# A minibinder and its variants against a Chloroflexota response regulator

The starting design was a 76-residue helical minibinder that sat with its first two helices against a response regulator from unclassified Chloroflexota. All structures and effects on binding described here were computed, not measured, and may be mistaken.

Target sequence: MESKARRNAGASAASQAAQADEDLVDVLLVEDDPSVLEMYRLKLELDGYRVNTALDGEEGLKKASDLKPDIIFLDIRLPKMDGLEVLRKLRAQDKTREIPVIILSNYDEEDLVARGLRLGAHEYLIKARTTPTSLSEGIEDWLKE

Starting design: SFPAQLADINKQFVENLDKAKALGVSKELRTSFIDRYWILKEQFQAAGDDAEKSEAIIQALRDLLAELKAEVKKAQ

Backbone model:
């Protein structure tokens, strides 16, 4: 029953292939640790999301602008351009201003969390407490908002 | 070195998860492998400079990879 999946992804593999690219939720992951990135990507793709990745802030910003994903998971401590600067630039551009951005970081200092939320992040999550399954399960709610 | 060993294990783990998907290994089982790997990776980071803990976690990752490889072989 395609209507039971939020993306019509509950159908057979053949049906998914025929429909999936047009209806897929596009996710951008911006994270500089390849092993962390791979585990999040694998779970999200297993759950039927189309995932693009970036290993630094400049690549992340470019891909967000080029691809206009439906949701962005963004680390703060990134090479080339830190994640708060990426977020600021995303919010300054008409084409990316409304994209949900979830900060996913190991840094939980109160001022940093407050700055991320003030700059327009939808939520601030701590990587050490966010398994790939829990991240994937949150996407539907973040997209509804 | 631990970083080199982890990189090799990461590569093989991803390769075998891709094989498992292609061979029809269940979504539930593949999810379990992904989350179990992630937990061990976090434990490795938390171990810091403790070589004894790091070595034990590397061994646990190898054991998990071997378990995944066995599931792939069963599905072939």
């Amino acid at each position: 029953m395609e209507s039971k999946a939020r993306r019509n992804a509950g159908a057979s593999a053949a049906s998914q292939a025929a429909q999936a690219d047009e209806d897929l939720v596009d996710v951008l992951l911006v994270e500089d640790d390849p092993s962390v990135l791979e585990m999040y990507r694998l779970k999200l793709e297993l759950d039927g999301y189309r995932v693009n990745t970036a290993l630094d802030g400049e690549e992340g910003l470019k891909k967000a602008s080029d691809l206009k994903p439906d949701i962005i998971f963004l680390d703060i401590r990134l090479p080339k351009m830190d994640g708060l600067e990426v977020l600021r630039k995303l919010r300054a551009q008409d084409k990316t201003r409304e994209i949900p951005v979830i900060i996913l970081s190991n840094y939980d200092e109160e001022d940093l969390v407050a700055r991320g939320l003030r700059l327009g992040a939808h939520e601030y999550l701590i990587k050490a407490r966010t398994t790939p399954t829990s991240l994937s399960e949150g996407i539907e709610d973040w997209l509804k908002e | 070195s631990f970083p080199a060993q982890l990189a090799d294990i990461n590569k093989q783990f991803v390769e075998n998860l891709d094989k498992a998907k292609a061979l029809g290994v269940s979504k539930e089982l593949r999810t379990s492998f992904i989350d179990r790997y992630w937990i061990l990776k976090e434990q490795f980071q938390a171990a810091g400079d403790d070589a004894e803990k790091s070595e034990a976690i590397i061994q646990a990752l190898r054991d998990l990879l071997a378990e995944l490889k066995a599931e792939v072989k069963k599905a072939q």

From binder helix 1, Phe13 rested on target Met39 and Val14 on target Glu38. Helix 2 supplied most of the interface. Its Lys27, Arg30, Thr31, Ile34, Tyr37 and Lys41 lined the target's helical stretch from Ser35 to Leu46, while its Ile34, Asp35 and Trp38 met a neighbouring target patch running from Thr131 to Thr133.

## I34Q

Glutamine replaced binder Ile34, which lay against target Leu42, Lys43 and Pro132. The variant ranked lower than the starting design, which remained the working design. No reliable bound arrangement was predicted; a polar amide probably suited this largely nonpolar site poorly.

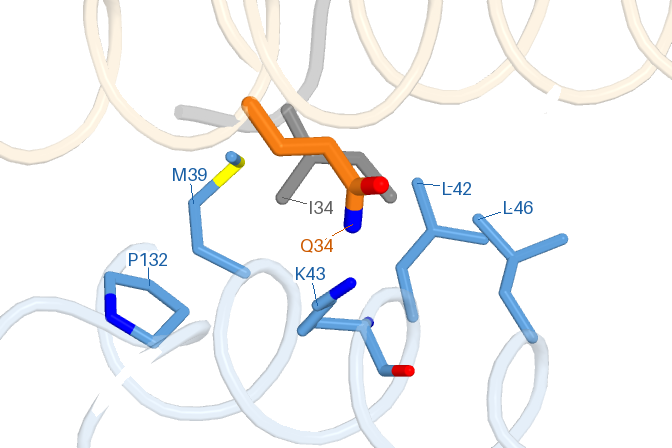
I34Q, with the old side chain gray, the new one orange, and target Met39, Leu42, Lys43, Leu46 and Pro132 blue. Each close-up shows one of several predicted models, with close polar atoms joined by dashes; the discussion ignores those that don't recur across predictions.

## W38Y

Binder Trp38, which touched target Thr131 and Pro132 from helix 2, became tyrosine. This variant ranked far higher and became the working design. Tyr38 kept both contacts, reached target Val36 and Tyr40, and hydrogen-bonded to target Tyr40 and the backbone of Lys127 and Thr130. Nearby, binder Ile39 now met target Thr131, and binder Glu42 hydrogen-bonded to target Asn106. The smaller ring probably fitted more closely, presenting its hydroxyl to polar groups that tryptophan had not engaged.

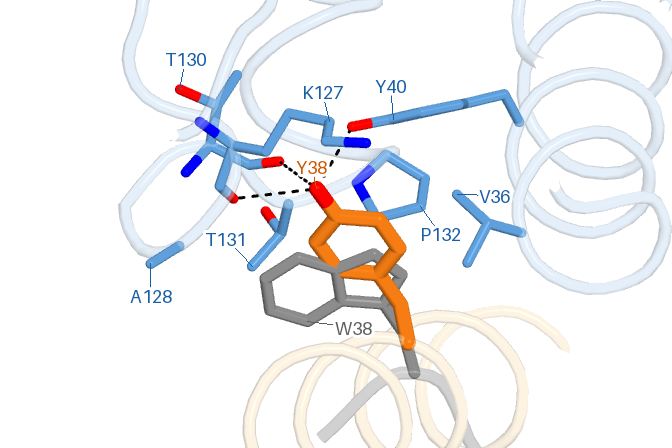
W38Y among target Val36, Tyr40, Lys127, Thr130, Thr131 and Pro132.

## Q59K

On binder helix 3, Gln59 had no lasting contact with the target and was changed to lysine. The ranking hardly moved, and the edit was not kept. Lysine also stayed clear of the target, which likely explained why the added charge mattered so little.

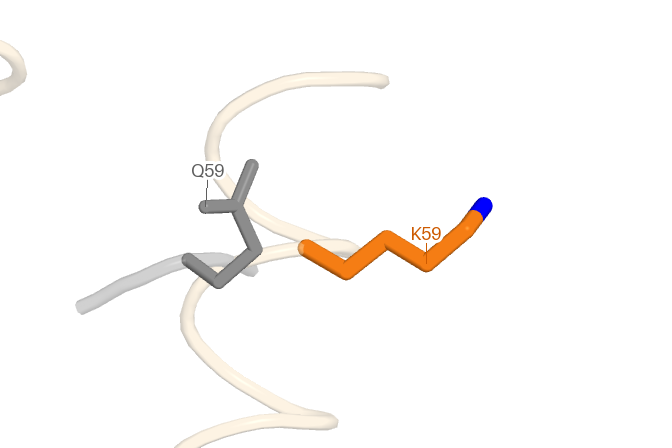
Q59K, with no target residue near enough to be drawn.

## T31S

Serine took the place of binder Thr31, a helix 2 residue that touched and hydrogen-bonded to target Lys43. Predicted affinity was about the same, and the working design retained threonine. Serine preserved both interactions, suggesting that the methyl group was dispensable. Elsewhere, binder Tyr38 gained packing against target Lys127, while binder Val14 left target Glu38 and binder Lys27 lost a salt bridge to target Asp47.

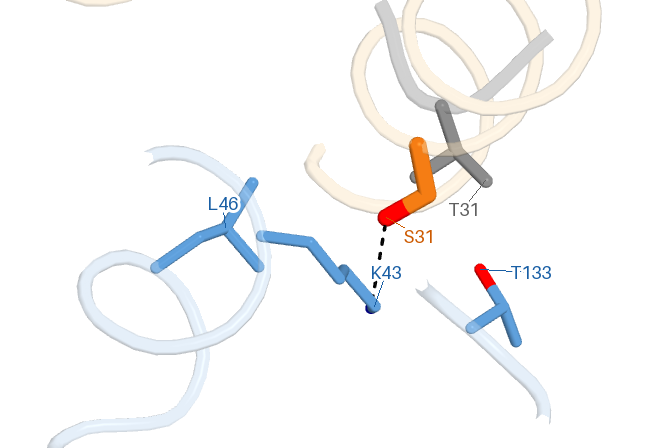
T31S beside target Lys43, Leu46 and Thr133.

## V14H

Binder Val14, resting against target Glu38 from helix 1, was exchanged for histidine. The edit was expected to reduce affinity greatly and was dropped. Histidine touched both Glu38 and Met39 of the target, so the contacts alone did not explain the loss. A larger, more polar ring may have fitted awkwardly where compact valine had sat.

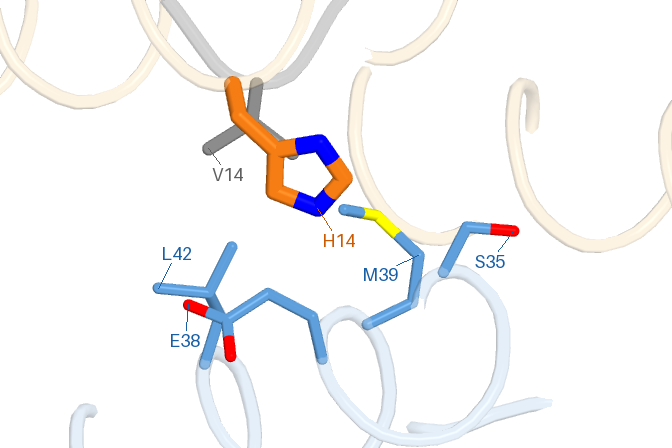
V14H with target Ser35, Glu38, Met39 and Leu42.

## I34M

In the working design, binder Ile34 nestled among target Met39, Leu42, Lys43 and Pro132. With methionine there, the variant ranked far lower, and isoleucine stayed. The binder could not be placed with confidence. Since methionine is also nonpolar, the site seemed to depend on shape, with a flexible, unbranched chain a poor substitute for isoleucine.

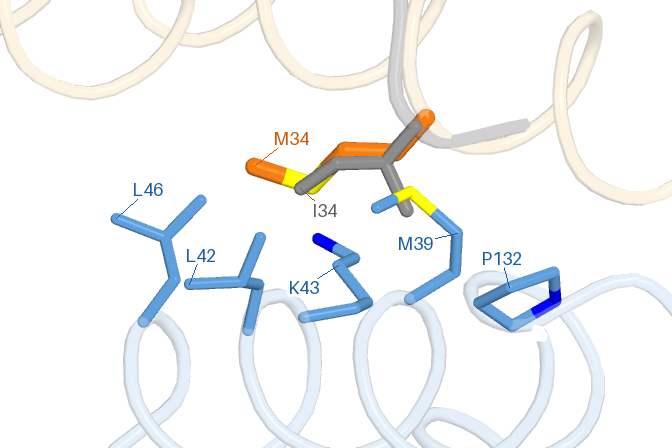
I34M amid target Met39, Leu42, Lys43, Leu46 and Pro132.

## Y38S

This edit put serine at binder Tyr38, which contacted target Val36, Tyr40, Thr131 and Pro132 and hydrogen-bonded to Tyr40 and the loop backbone. Predicted affinity fell sharply, so tyrosine was retained. Serine touched only target Pro132, its hydroxyl presumably too close to the helix to reach the old partners. Binder Ile34 also lost target Leu42 and Lys43. Although binder Asp35 gained packing against target Thr133, binder Glu42 lost its bond to target Asn106 and sat near the like-charged target Glu31.

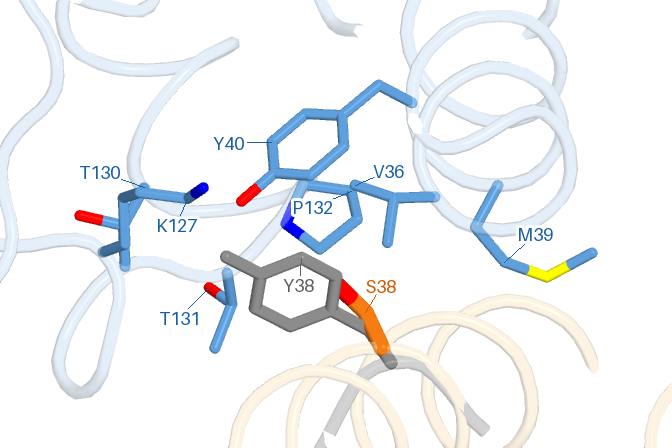
Y38S with target Val36, Tyr40, Lys127, Thr130, Thr131 and Pro132.

## Y38L

Leucine replaced binder Tyr38, which bridged target Tyr40 and the backbone of target Lys127 and Thr130. The variant ranked far below the working design and was set aside. It gave no dependable model of the complex. Leucine offers nonpolar bulk but neither a flat ring nor a hydroxyl, and this site probably needed the two together.

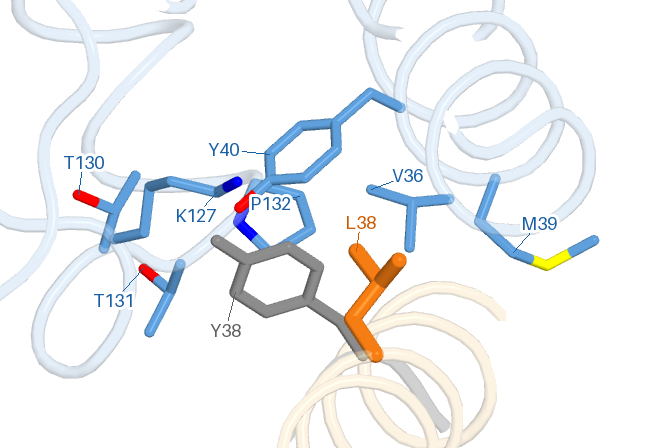
Y38L near target Val36, Met39, Tyr40, Lys127, Thr130 and Pro132.

## V14D

Binder Val14, in contact with target Glu38, became aspartate. A large reduction in affinity was expected, and the working design kept valine. How the variant would sit remained uncertain, but a carboxylate beside the target's glutamate plausibly traded nonpolar packing for charge repulsion.

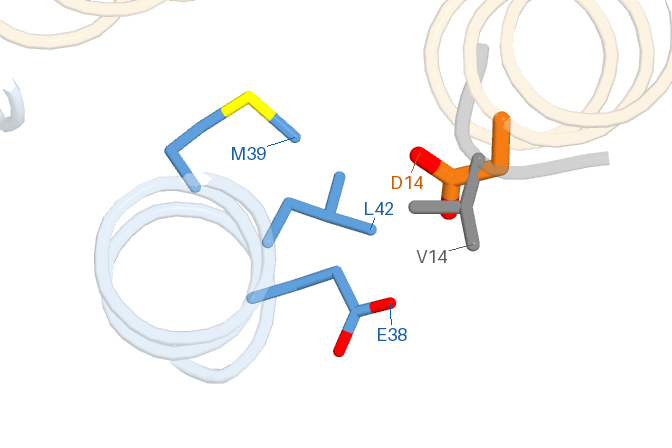
V14D facing target Glu38, Met39 and Leu42.

## I34L

Binder Ile34 was swapped for its isomer leucine at the junction of target Met39, Leu42, Lys43 and Pro132. This variant ranked far lower and was not carried forward. No trustworthy placement emerged. Leucine branches one carbon farther from the backbone, so together with glutamine and methionine it suggested that the site favored isoleucine's particular shape.

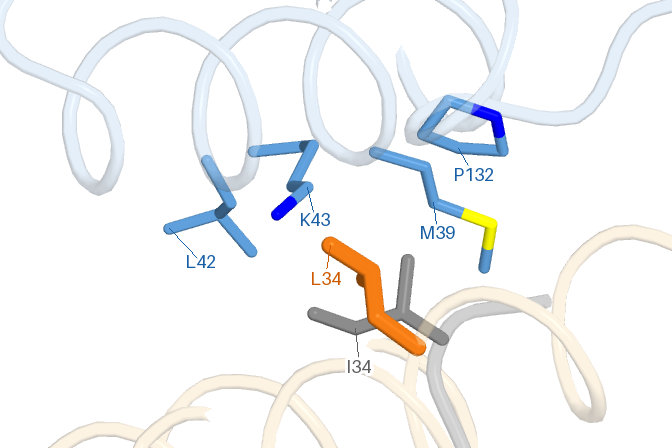
I34L among target Met39, Leu42, Lys43 and Pro132.

## D35M

On helix 2, binder Asp35 hydrogen-bonded to both the backbone and the side chain of target Thr133. Changing it to methionine was expected to reduce affinity substantially, so aspartate stayed. The prediction did not settle on a bound arrangement. A carboxylate can accept hydrogen bonds from a backbone amide and a hydroxyl at once, an anchor that methionine probably could not replace.

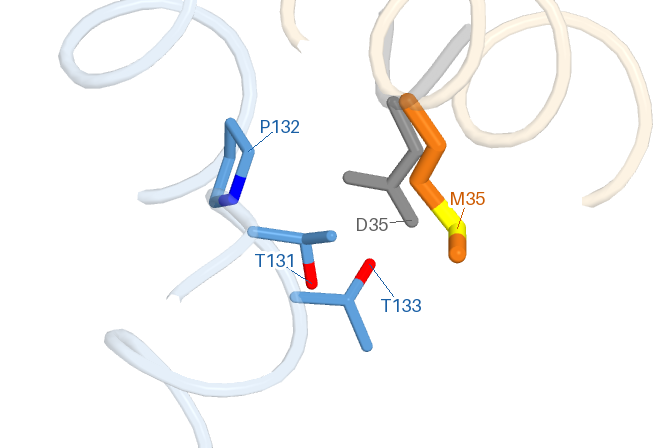
D35M laid onto the earlier design's pose, beside target Thr131, Pro132 and Thr133.

## L17Y

Tyrosine replaced binder Leu17, a helix 1 residue that touched target Met39. The variant ranked far higher and took over as the working design, now W38Y/L17Y. Tyr17 lay against target Leu42 instead, and binder Lys27 lost its salt bridge to target Asp47. The broad ring may have covered the target helix's nonpolar face better, though the contacts did not fully account for so large a gain.

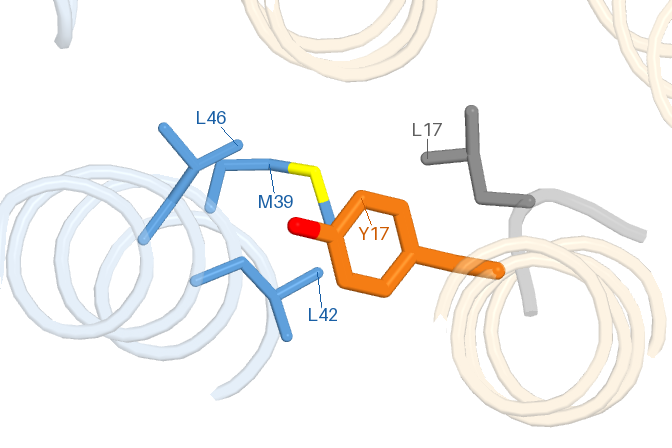
L17Y alongside target Met39, Leu42 and Leu46.

## V14A

Alanine was substituted for binder Val14, which still leaned on target Glu38. The ranking dropped steeply, and the edit was discarded. Alanine made no persistent contact with the target and was probably too short to reach it. With histidine and aspartate, this pointed to a need for a nonpolar side chain of about valine's size.

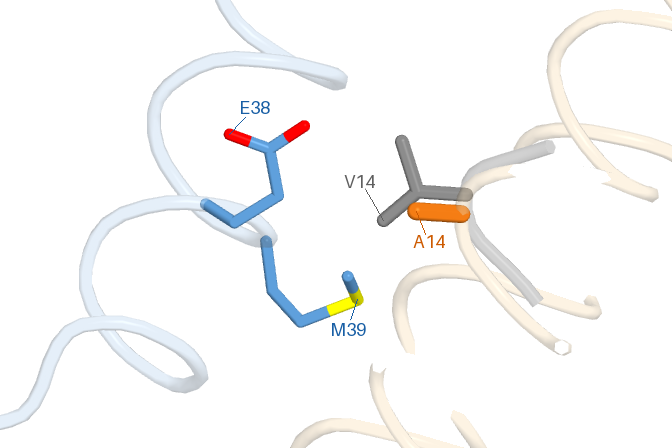
V14A opposite target Glu38 and Met39.

## E42D

Binder Glu42 on helix 2, which hydrogen-bonded to target Asn106 and touched target Lys127, became aspartate. This ranked lower, leaving the working design unchanged. Asp42 lost both partners and met target Ala128 instead. Because the charge was the same, the shorter reach was the likely cause.

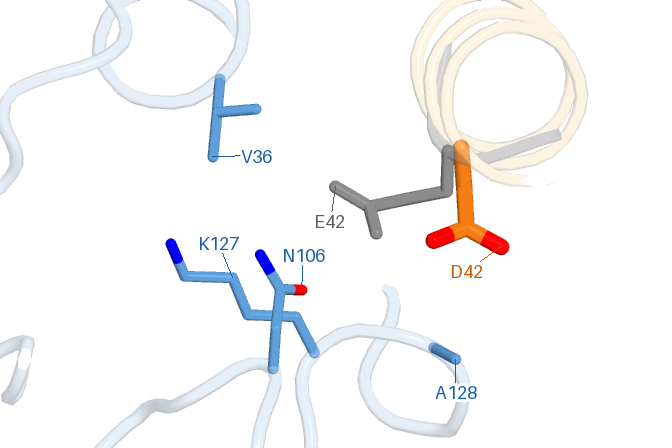
E42D with target Val36, Asn106, Lys127 and Ala128.

## D35L

Leucine took the place of binder Asp35, the hydrogen-bonding partner of target Thr133. Affinity was expected to be much reduced, and the edit was not adopted. The complex could not be modelled reliably. Leucine resembles aspartate in outline but has no polar tip, which supported the inference that hydrogen bonding mattered here more than filling space.

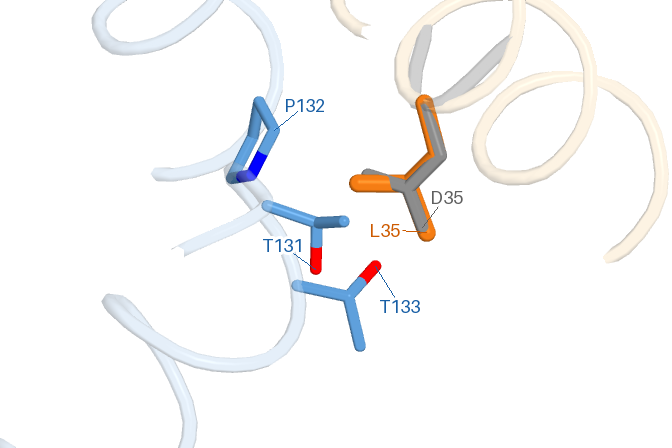
D35L superimposed on the earlier design's pose, with target Thr131, Pro132 and Thr133.

## E42M

Binder Glu42, with its hydrogen bond to target Asn106 and contact with target Lys127, was changed to methionine. The edit was expected to enhance affinity and joined the working design. Met42 gave up the hydrogen bond but lay against both Lys127 and Ala128 of the target, while binder Lys41 gained contact with target Val36. Set beside the aspartate result, this suggested that length and packing along the loop counted for more than negative charge.

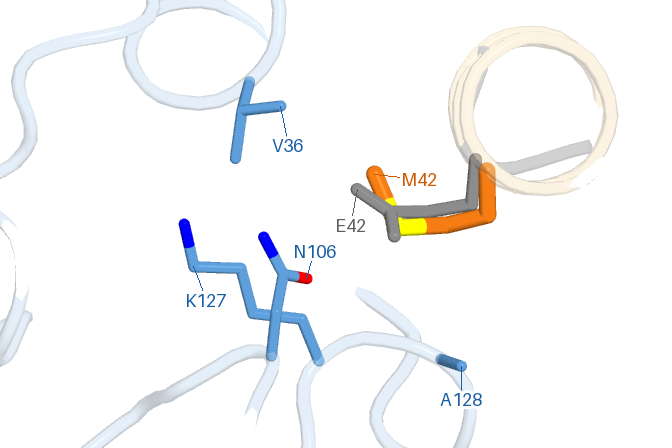
E42M near target Val36, Asn106, Lys127 and Ala128.

## F13P

Proline replaced binder Phe13, whose ring rested on target Met39 from helix 1. The variant ranked lower, so phenylalanine remained. Proline only grazed Met39, and binder Lys41 lost both a salt bridge to target Asp33 and its contact with target Val36. Removing the aromatic ring probably cost packing, and proline, lacking a backbone amide hydrogen, may also have disturbed the helix.

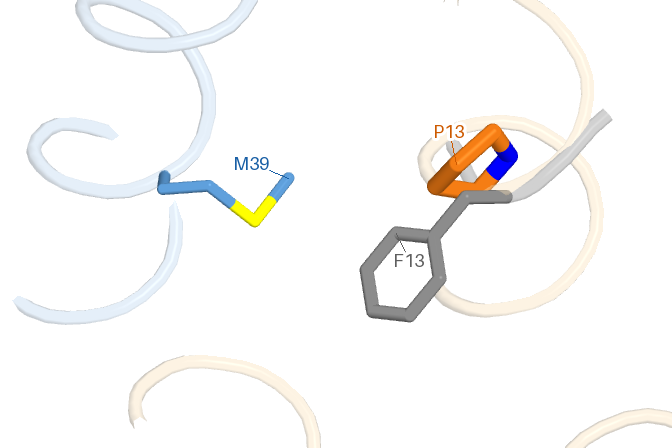
F13P next to target Met39.

## L17Y/W38Y/E42M

The best design overall carried L17Y/W38Y/E42M. It ranked far higher than the starting design, and its interface was predicted with confidence.

Final design: SFPAQLADINKQFVENYDKAKALGVSKELRTSFIDRYYILKMQFQAAGDDAEKSEAIIQALRDLLAELKAEVKKAQ

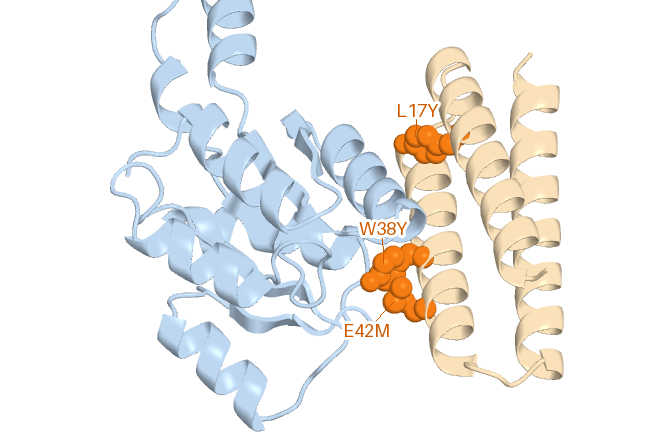
The whole final complex, with the target pale blue, the binder pale orange and the L17Y/W38Y/E42M side chains as orange spheres.

The predictions favored an interface centred on three residues of binder helix 2. Ile34 supplied a branched, nonpolar fit among target Met39, Leu42, Lys43 and Pro132. Asp35 provided hydrogen bonds to target Thr133, and Tyr38 combined ring packing with hydrogen bonds to target Tyr40 and the backbone of Lys127 and Thr130.

Around that centre, they favored a long nonpolar side chain at binder position 42 against the target loop, and accepted either threonine or serine at position 31 beside target Lys43. On binder helix 1, the preferred pattern was aromatic rings at positions 13 and 17, covering target Met39 and Leu42, with a compact valine at position 14 against target Glu38.

The changes to avoid, by these predictions, were reshaping binder Ile34 even conservatively, making Asp35 nonpolar, removing the ring of Tyr38, shortening position 42 to aspartate, placing proline at position 13, and giving position 14 a smaller, acidic or bulkier polar side chain.